# Editing a helical minibinder against a bacterial copper chaperone

A histidine set among methionines marks the binding site on this target, a copper metallochaperone that is a bacterial analog of Cox17. No binder described here has been made or tested; all structures and binding effects are predictions.

Target sequence: MKKITLNLVLSLLSLVFATQINAVTHDHEGQYDMETISVDNPWVRSAPPNAPILGAFMEISNHSDGNIKLLSANTKDYKRLELHKTVFQGGMMKMIKQDFMSIPAHSKLTLKPGSWHIMMIQPKKVPREGDSVVIKLVFDNGLSKTIHAKVRKGRAMDSKKMMHHQH

Starting binder, 86 residues: MKTIEEIKEEYREILKGAVEKIEKLLEESDDPELVREMRERLREQLEYVERILDGEHDDPDDVEDTLEYYRDVLLFMISQLKEGMK

Backbone model:
Amino acid sequence: MKKITLNLVLSLLSLVFATQINAVTHDHEGQYDMETISVDNPWVRSAPPNAPILGAFMEISNHSDGNIKLLSANTKDYKRLELHKTVFQGGMMKMIKQDFMSIPAHSKLTLKPGSWHIMMIQPKKVPREGDSVVIKLVFDNGLSKTIHAKVRKGRAMDSKKMMHHQH
Amino acid sequence: MKTIEEIKEEYREILKGAVEKIEKLLEESDDPELVREMRERLREQLEYVERILDGEHDDPDDVEDTLEYYRDVLLFMISQLKEGMK
Repeated sequence: MKKITLNLVLSLLSLVFATQINAVTHDHEGQYDMETISVDNPWVRSAPPNAPILGAFMEISNHSDGNIKLLSANTKDYKRLELHKTVFQGGMMKMIKQDFMSIPAHSKLTLKPGSWHIMMIQPKKVPREGDSVVIKLVFDNGLSKTIHAKVRKGRAMDSKKMMHHQH
Repeated sequence: MKTIEEIKEEYREILKGAVEKIEKLLEESDDPELVREMRERLREQLEYVERILDGEHDDPDDVEDTLEYYRDVLLFMISQLKEGMK
């Protein structure tokens, strides 16, 4: 009798914990394996030959209920990657190295020229327009994301600009 | 809409300001190897900038994107010099 009662209590507690966890993550989309972090439109700005640096840009969305920090980025064939923010302060642009980038709960962070960006330092070979660069992003929640960034011009032709120039 | 000449004038001023900041930081540095490396890098980058400024172009956006890149290189050099060798 006591063994049966203990097993029932343990099963009930397990069910309650599983239900609470599922209810919290099940709220809107009905799944518990939803992508916590997503990365959209990753690209690397093309650079002249012998460029000592390149910039990488993307949108990072945090779909969780907690703040998530991007801690580092890594790719092969570069000396290192650094996290940076460009700000306009005192009538001058400044590039400031960051230890991390915070993405608040249910928010996105946009990495773009003149703002948040990943600095790619000392390439072994400067990639050409149309190439793809593989970047691994590491977050403080134990997740990592491997992305494929397209190398393109920073003022890449929008559909509007493409139509304008081609006619 | 900016003309190519307006873009060149704007970036000549921006790039000049960044170069002046780099040169001041190099004068203040007490690391001769860093100073030598950064002076060589600056010289190399400015050769490319001069080619762009003196060259013929047919796309204002391409010119601006290229000059913006060299601005960012110089801003990164300033950041490195302020943090010193790591």

The binder's third helix supplies most of the starting interface. Its acidic first turns face target R45, K153 and R155, while L75 and F76 lie against the patch around target H84 and M95. Each candidate is built on and compared with the baseline, the best design so far.

## The methionine-rich strand and the arginine pair

With A to Y at position 18 and Q to E at position 80, the binder is predicted to outperform the starting design. On the first helix, A18 has no stable contact, whereas Y18 reaches target M92 and hydrogen-bonds to the M93 backbone. On the third, E80 turns a glancing contact with target R80 into a salt bridge. Either gain could account for the result, and both edits enter the baseline.

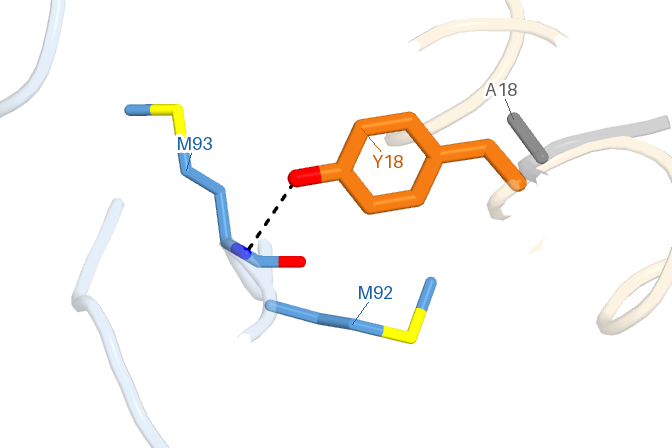
A to Y at position 18 beside target M92 and M93, with the old side chain gray, the new one orange and target residues blue. Dashes in these pictures mark polar contacts in a single prediction; the text follows the consensus of the predictions, so the two can differ.

H to Y at position 57, paired with D to E at position 72, weakens predicted binding. Loop position 57 makes no lasting contact in either form. Baseline D72 only grazes target R45, I53 and M95; the longer E72 forms a salt bridge with R45, but binder E68 loses its bridges to R45 and R155. The two glutamates may compete, and the baseline stands.

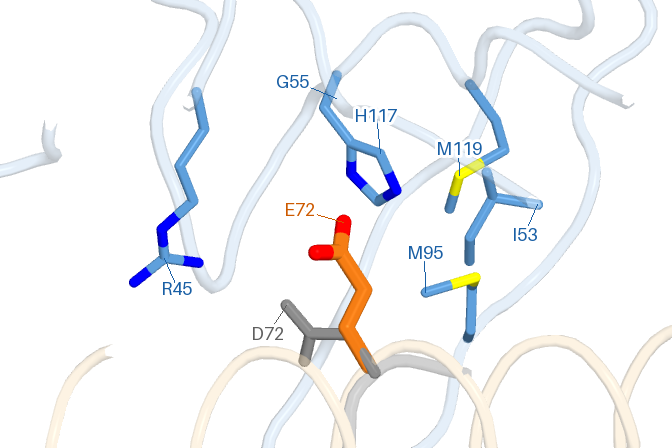
D to E at position 72, with target R45, I53 and M95.

Predicted binding strength with E to K at position 68 and R to I at position 71 is far lower than the baseline's. E68 pairs with target R45 and R155, whereas K68 lies against M93, P113 and G114 in a shifted pose. Position 71 touches target M93 either way, so charge reversal beside the arginines is the likelier cause. Neither edit is kept.

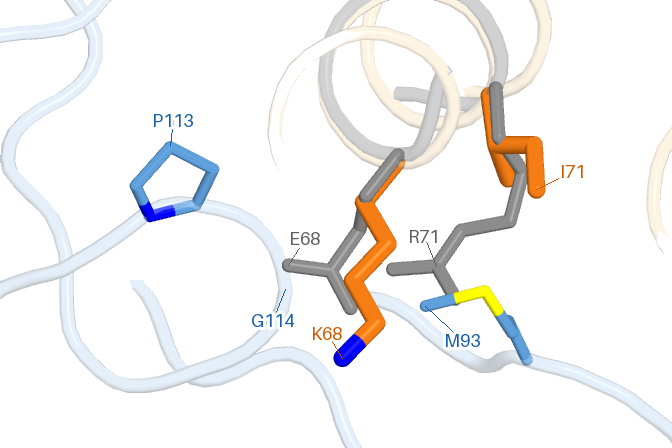
E to K at position 68 and R to I at position 71 near target M93, P113 and G114, with the old binder overlaid on the new pose.

If Y changes to F at position 48 and E to R at position 64, modelled binding stays about level. On the second helix, F48 still rests on target N50 but lacks the hydroxyl to hydrogen-bond with it. R64 remains against target R155, trading a salt bridge for a like charge, while binder D65 gains a bridge to R155 that may compensate. The baseline is unchanged.

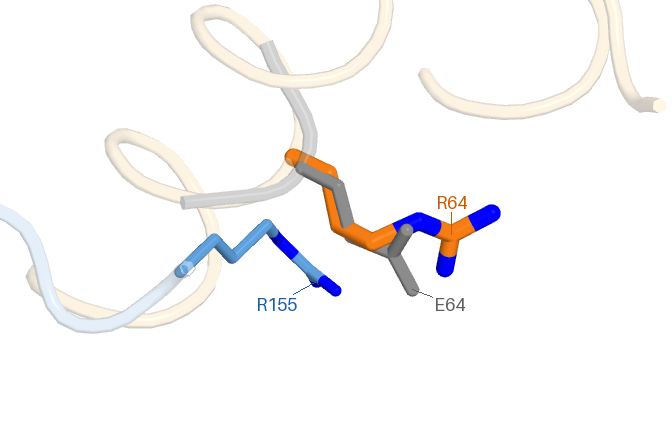
E to R at position 64, beside target R155.

A candidate with D to A at position 61 and D to I at position 72 is predicted to perform like the baseline. A61 gives up contact with target R155, and I72 skims target R45, I53 and M95 much as the aspartate does. Binder E68 also loses its bridge to R45. Neither aspartate appears essential, though both stay in the baseline.

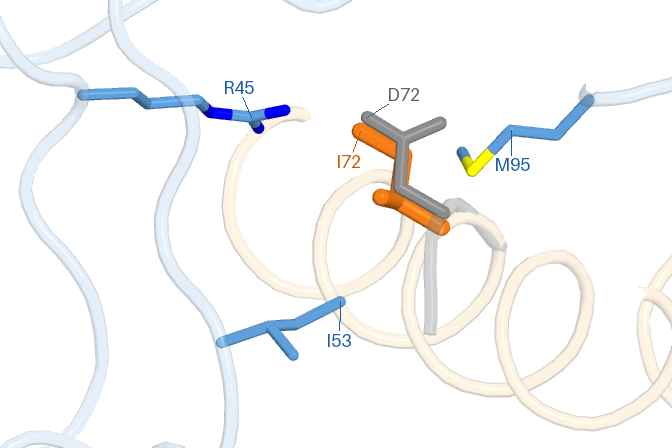
D to I at position 72, among target R45, I53 and M95.

## The hydrophobic patch and its borders

R to Y at position 71, together with L to D at position 75, sharply weakens predicted binding. Y71 loses the contact with target M93. L75 nestles against target M93 and M95, whereas D75 offers only a hydrogen bond to the M95 backbone, and the binder shifts. A carboxylate is probably costly among these nonpolar side chains, though the edits are not separated. Both are discarded.

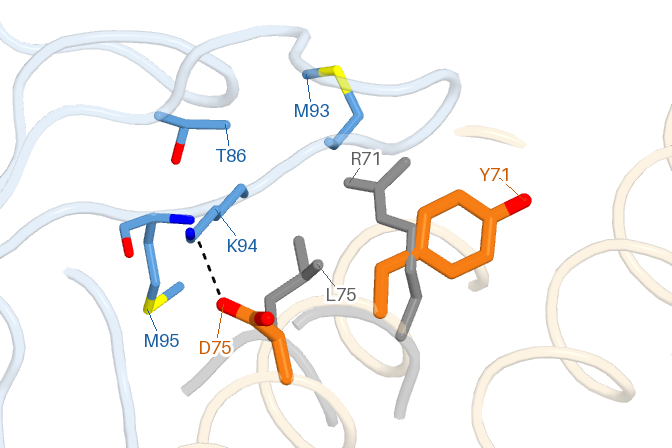
L to D at position 75 and R to Y at position 71, with target M93, K94 and M95.

Computed binding with Y to I at position 18 and E to I at position 68 is weaker than for the baseline. I18 loses the tyrosine's hold on target M92 and the M93 backbone. Uncharged I68 merely brushes target R45 and cannot pair with either arginine. Either loss may contribute, and neither edit is retained.

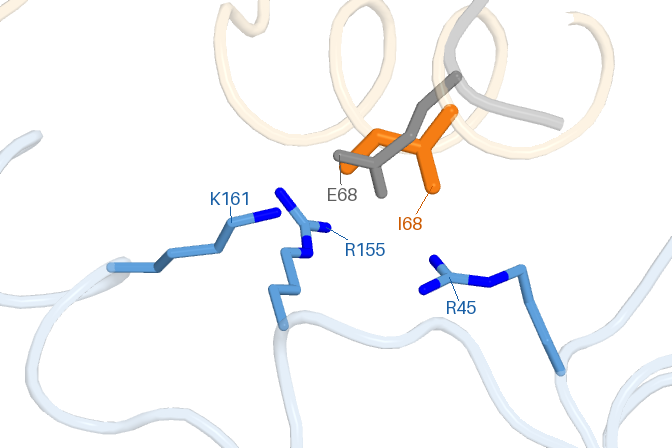
E to I at position 68, with target R45, R155 and K161.

If D changes to K at position 72 and F to W at position 76, predicted binding goes down. K72 puts a positive charge near target R45. F76 contacts target I53, H84, M95, M119 and I121; in a shifted pose, W76 gains P52 but leaves H84 and M95. Repulsion, the bulkier ring or both may be responsible, and the baseline holds.

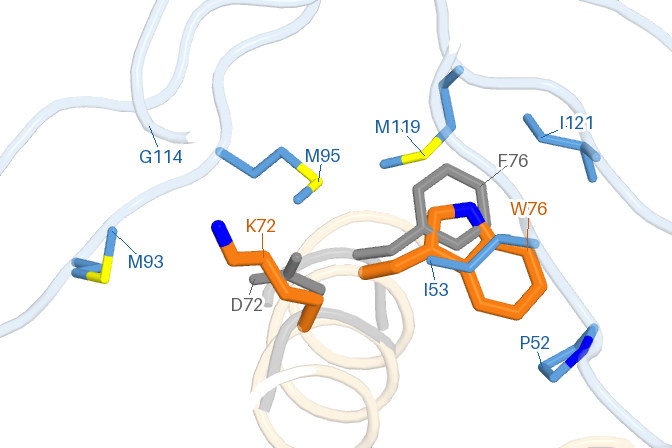
F to W at position 76 and D to K at position 72, with target P52, I53, M95, M119 and I121.

With E to W at position 64 and F to I at position 76, the binder is expected to fall far short of the baseline. W64 touches target R155 without the salt bridge. I76 retains target I53, M95 and M119 but no longer reaches H84 or I121. Since an earlier candidate tolerates losing the bridge at position 64, an underfilled patch is the more plausible cause. Both edits are dropped.

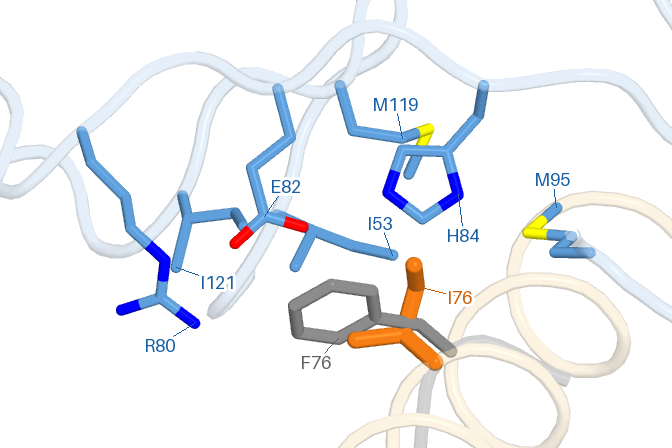
F to I at position 76, with target I53, H84, M95, M119 and I121.

## The target's loops and the interface rim

D to G at position 61, combined with E to L at position 83, leaves predicted binding much as it is. G61 keeps only a trace of contact with target R155, while L83 settles against target K97, which E83 hardly reaches. Binder D65 gains a salt bridge and a backbone hydrogen bond to R155, perhaps offsetting the loss. The baseline remains.

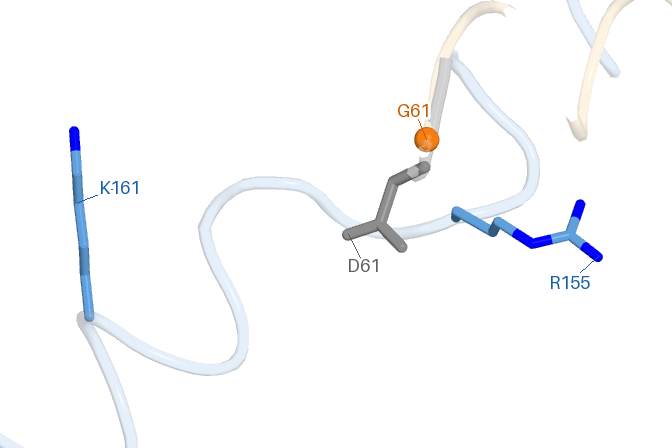
D to G at position 61, near target R155 and K161.

Modelled binding strength with Y to M at position 18 and V to M at position 73 seems level with the baseline. M18 lacks the tyrosine's contacts with target M92 and M93, and M73 keeps target I53 but not P52. New contacts from binder D61 to target S159, and from D62 and D65 to target K153, may make up the difference. Neither edit is adopted.

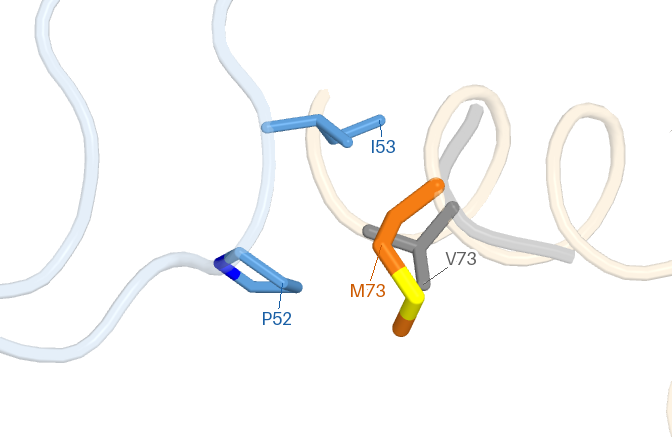
V to M at position 73, beside target P52 and I53.

If E changes to K at position 64 and Y to F at position 69, expected binding falls. K64 loses touch with target R155. F69 still covers target A47, P48 and A51 but loses I53, including the hydrogen bond to its backbone. Binder E68 also loses its bridge to R155, so poorer pairing with that arginine may contribute. The edits are set aside.

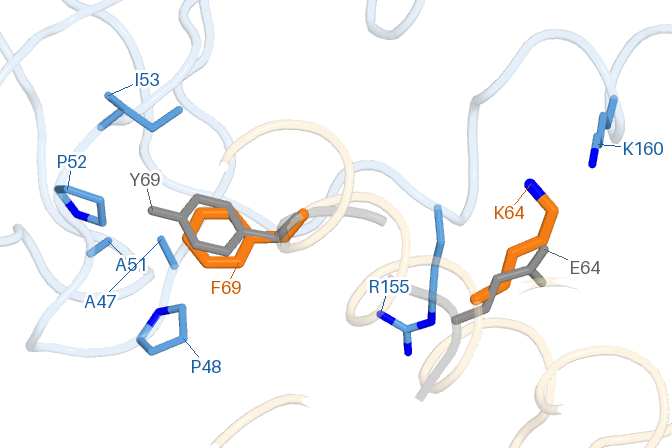
Y to F at position 69 and E to K at position 64, with target A47, P48, A51, I53 and R155.

A candidate carrying K to N at position 21 and E to D at position 83 is predicted to match the baseline. Position 21, on the first helix, only skirts target M92 in either form, and the shorter D83 loses a faint contact with target K97. Such marginal contacts probably matter little, and the baseline is kept.

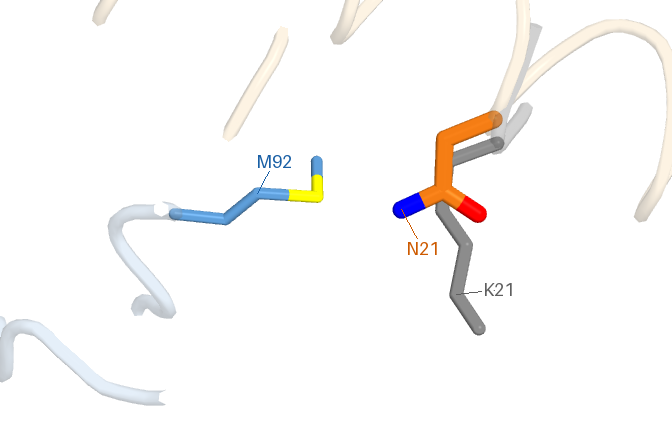
K to N at position 21, near target M92.

P to E at position 60, along with E to L at position 64, leaves computed binding essentially unchanged. Position 60 has no persistent target contact before or after. L64 leans on target R155 without a salt bridge, again suggesting that this particular charge pair is dispensable. Neither edit carries forward.

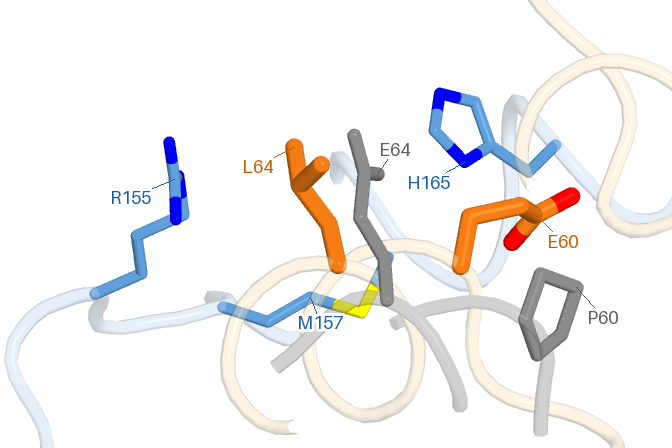
E to L at position 64 and P to E at position 60, with target R155, M157 and H165.

## The middle and far end of the third helix

Predicted binding strength with S to K at position 79 and K to E at position 82 is higher than for the baseline. S79 hydrogen-bonds to the target's M95 backbone; the longer K79 instead lies along H84 and M95 and forms a salt bridge with target E82. The edit at binder position 82 removes a like charge beside target K94, leaving only light contact. Better charge matching at either site may explain the gain, even though binder E80 now sits near target E82. Both edits join the baseline.

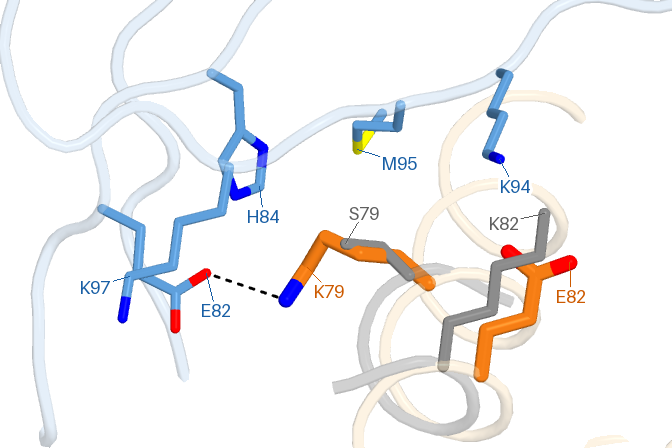
S to K at position 79 and K to E at position 82, with target E82, H84, K94 and M95.

With Y to V at position 69 and E to W at position 83, the binder is predicted to perform like this new baseline. V69 touches target R45 and A47, giving up P48, A51 and the hydrogen bond to the I53 backbone. W83 loses the slight contact with target K97. The contacts do not explain why these losses are tolerated, and neither edit is taken up.

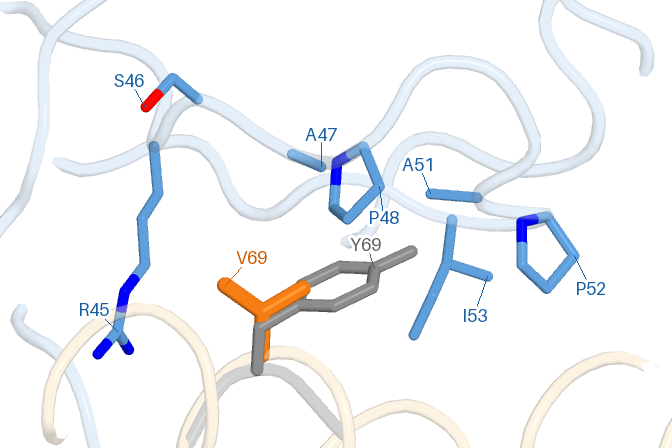
Y to V at position 69, with target R45, A47, P48, A51 and I53.

## The whole interface

The best design overall carries A to Y at position 18, S to K at position 79, Q to E at position 80 and K to E at position 82. It is predicted to bind better than the start, with a confidently modelled interface.

Final binder: MKTIEEIKEEYREILKGYVEKIEKLLEESDDPELVREMRERLREQLEYVERILDGEHDDPDDVEDTLEYYRDVLLFMIKELEEGMK

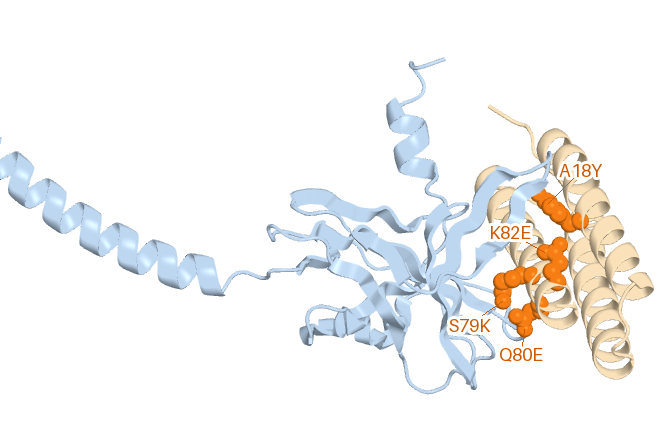
The final complex, with the target pale blue, the binder pale orange and side chains that differ from the start as orange spheres.

The predictions favor a nonpolar center with matched charges on both sides, although paired edits make each position's role an inference. At the center, they favor binder L75 against target M93 and M95, and F76 across the patch around target H84. On one side, glutamate at binder position 68 suits target R45 and R155. On the other, they favor binder K79 facing target E82, binder E80 facing target R80, and glutamate rather than lysine at position 82 near target K94.

Binder Y18 extends the interface to target M92 and M93, though a candidate with methionine there holds level. Binder positions 21, 48, 60, 61, 64, 69, 72, 73 and 83 each accept a substitution in at least one pairing. The predictions argue against lysine or isoleucine at 68, glutamate or lysine at 72, aspartate at 75, and replacing F76 with either the smaller isoleucine or the larger tryptophan.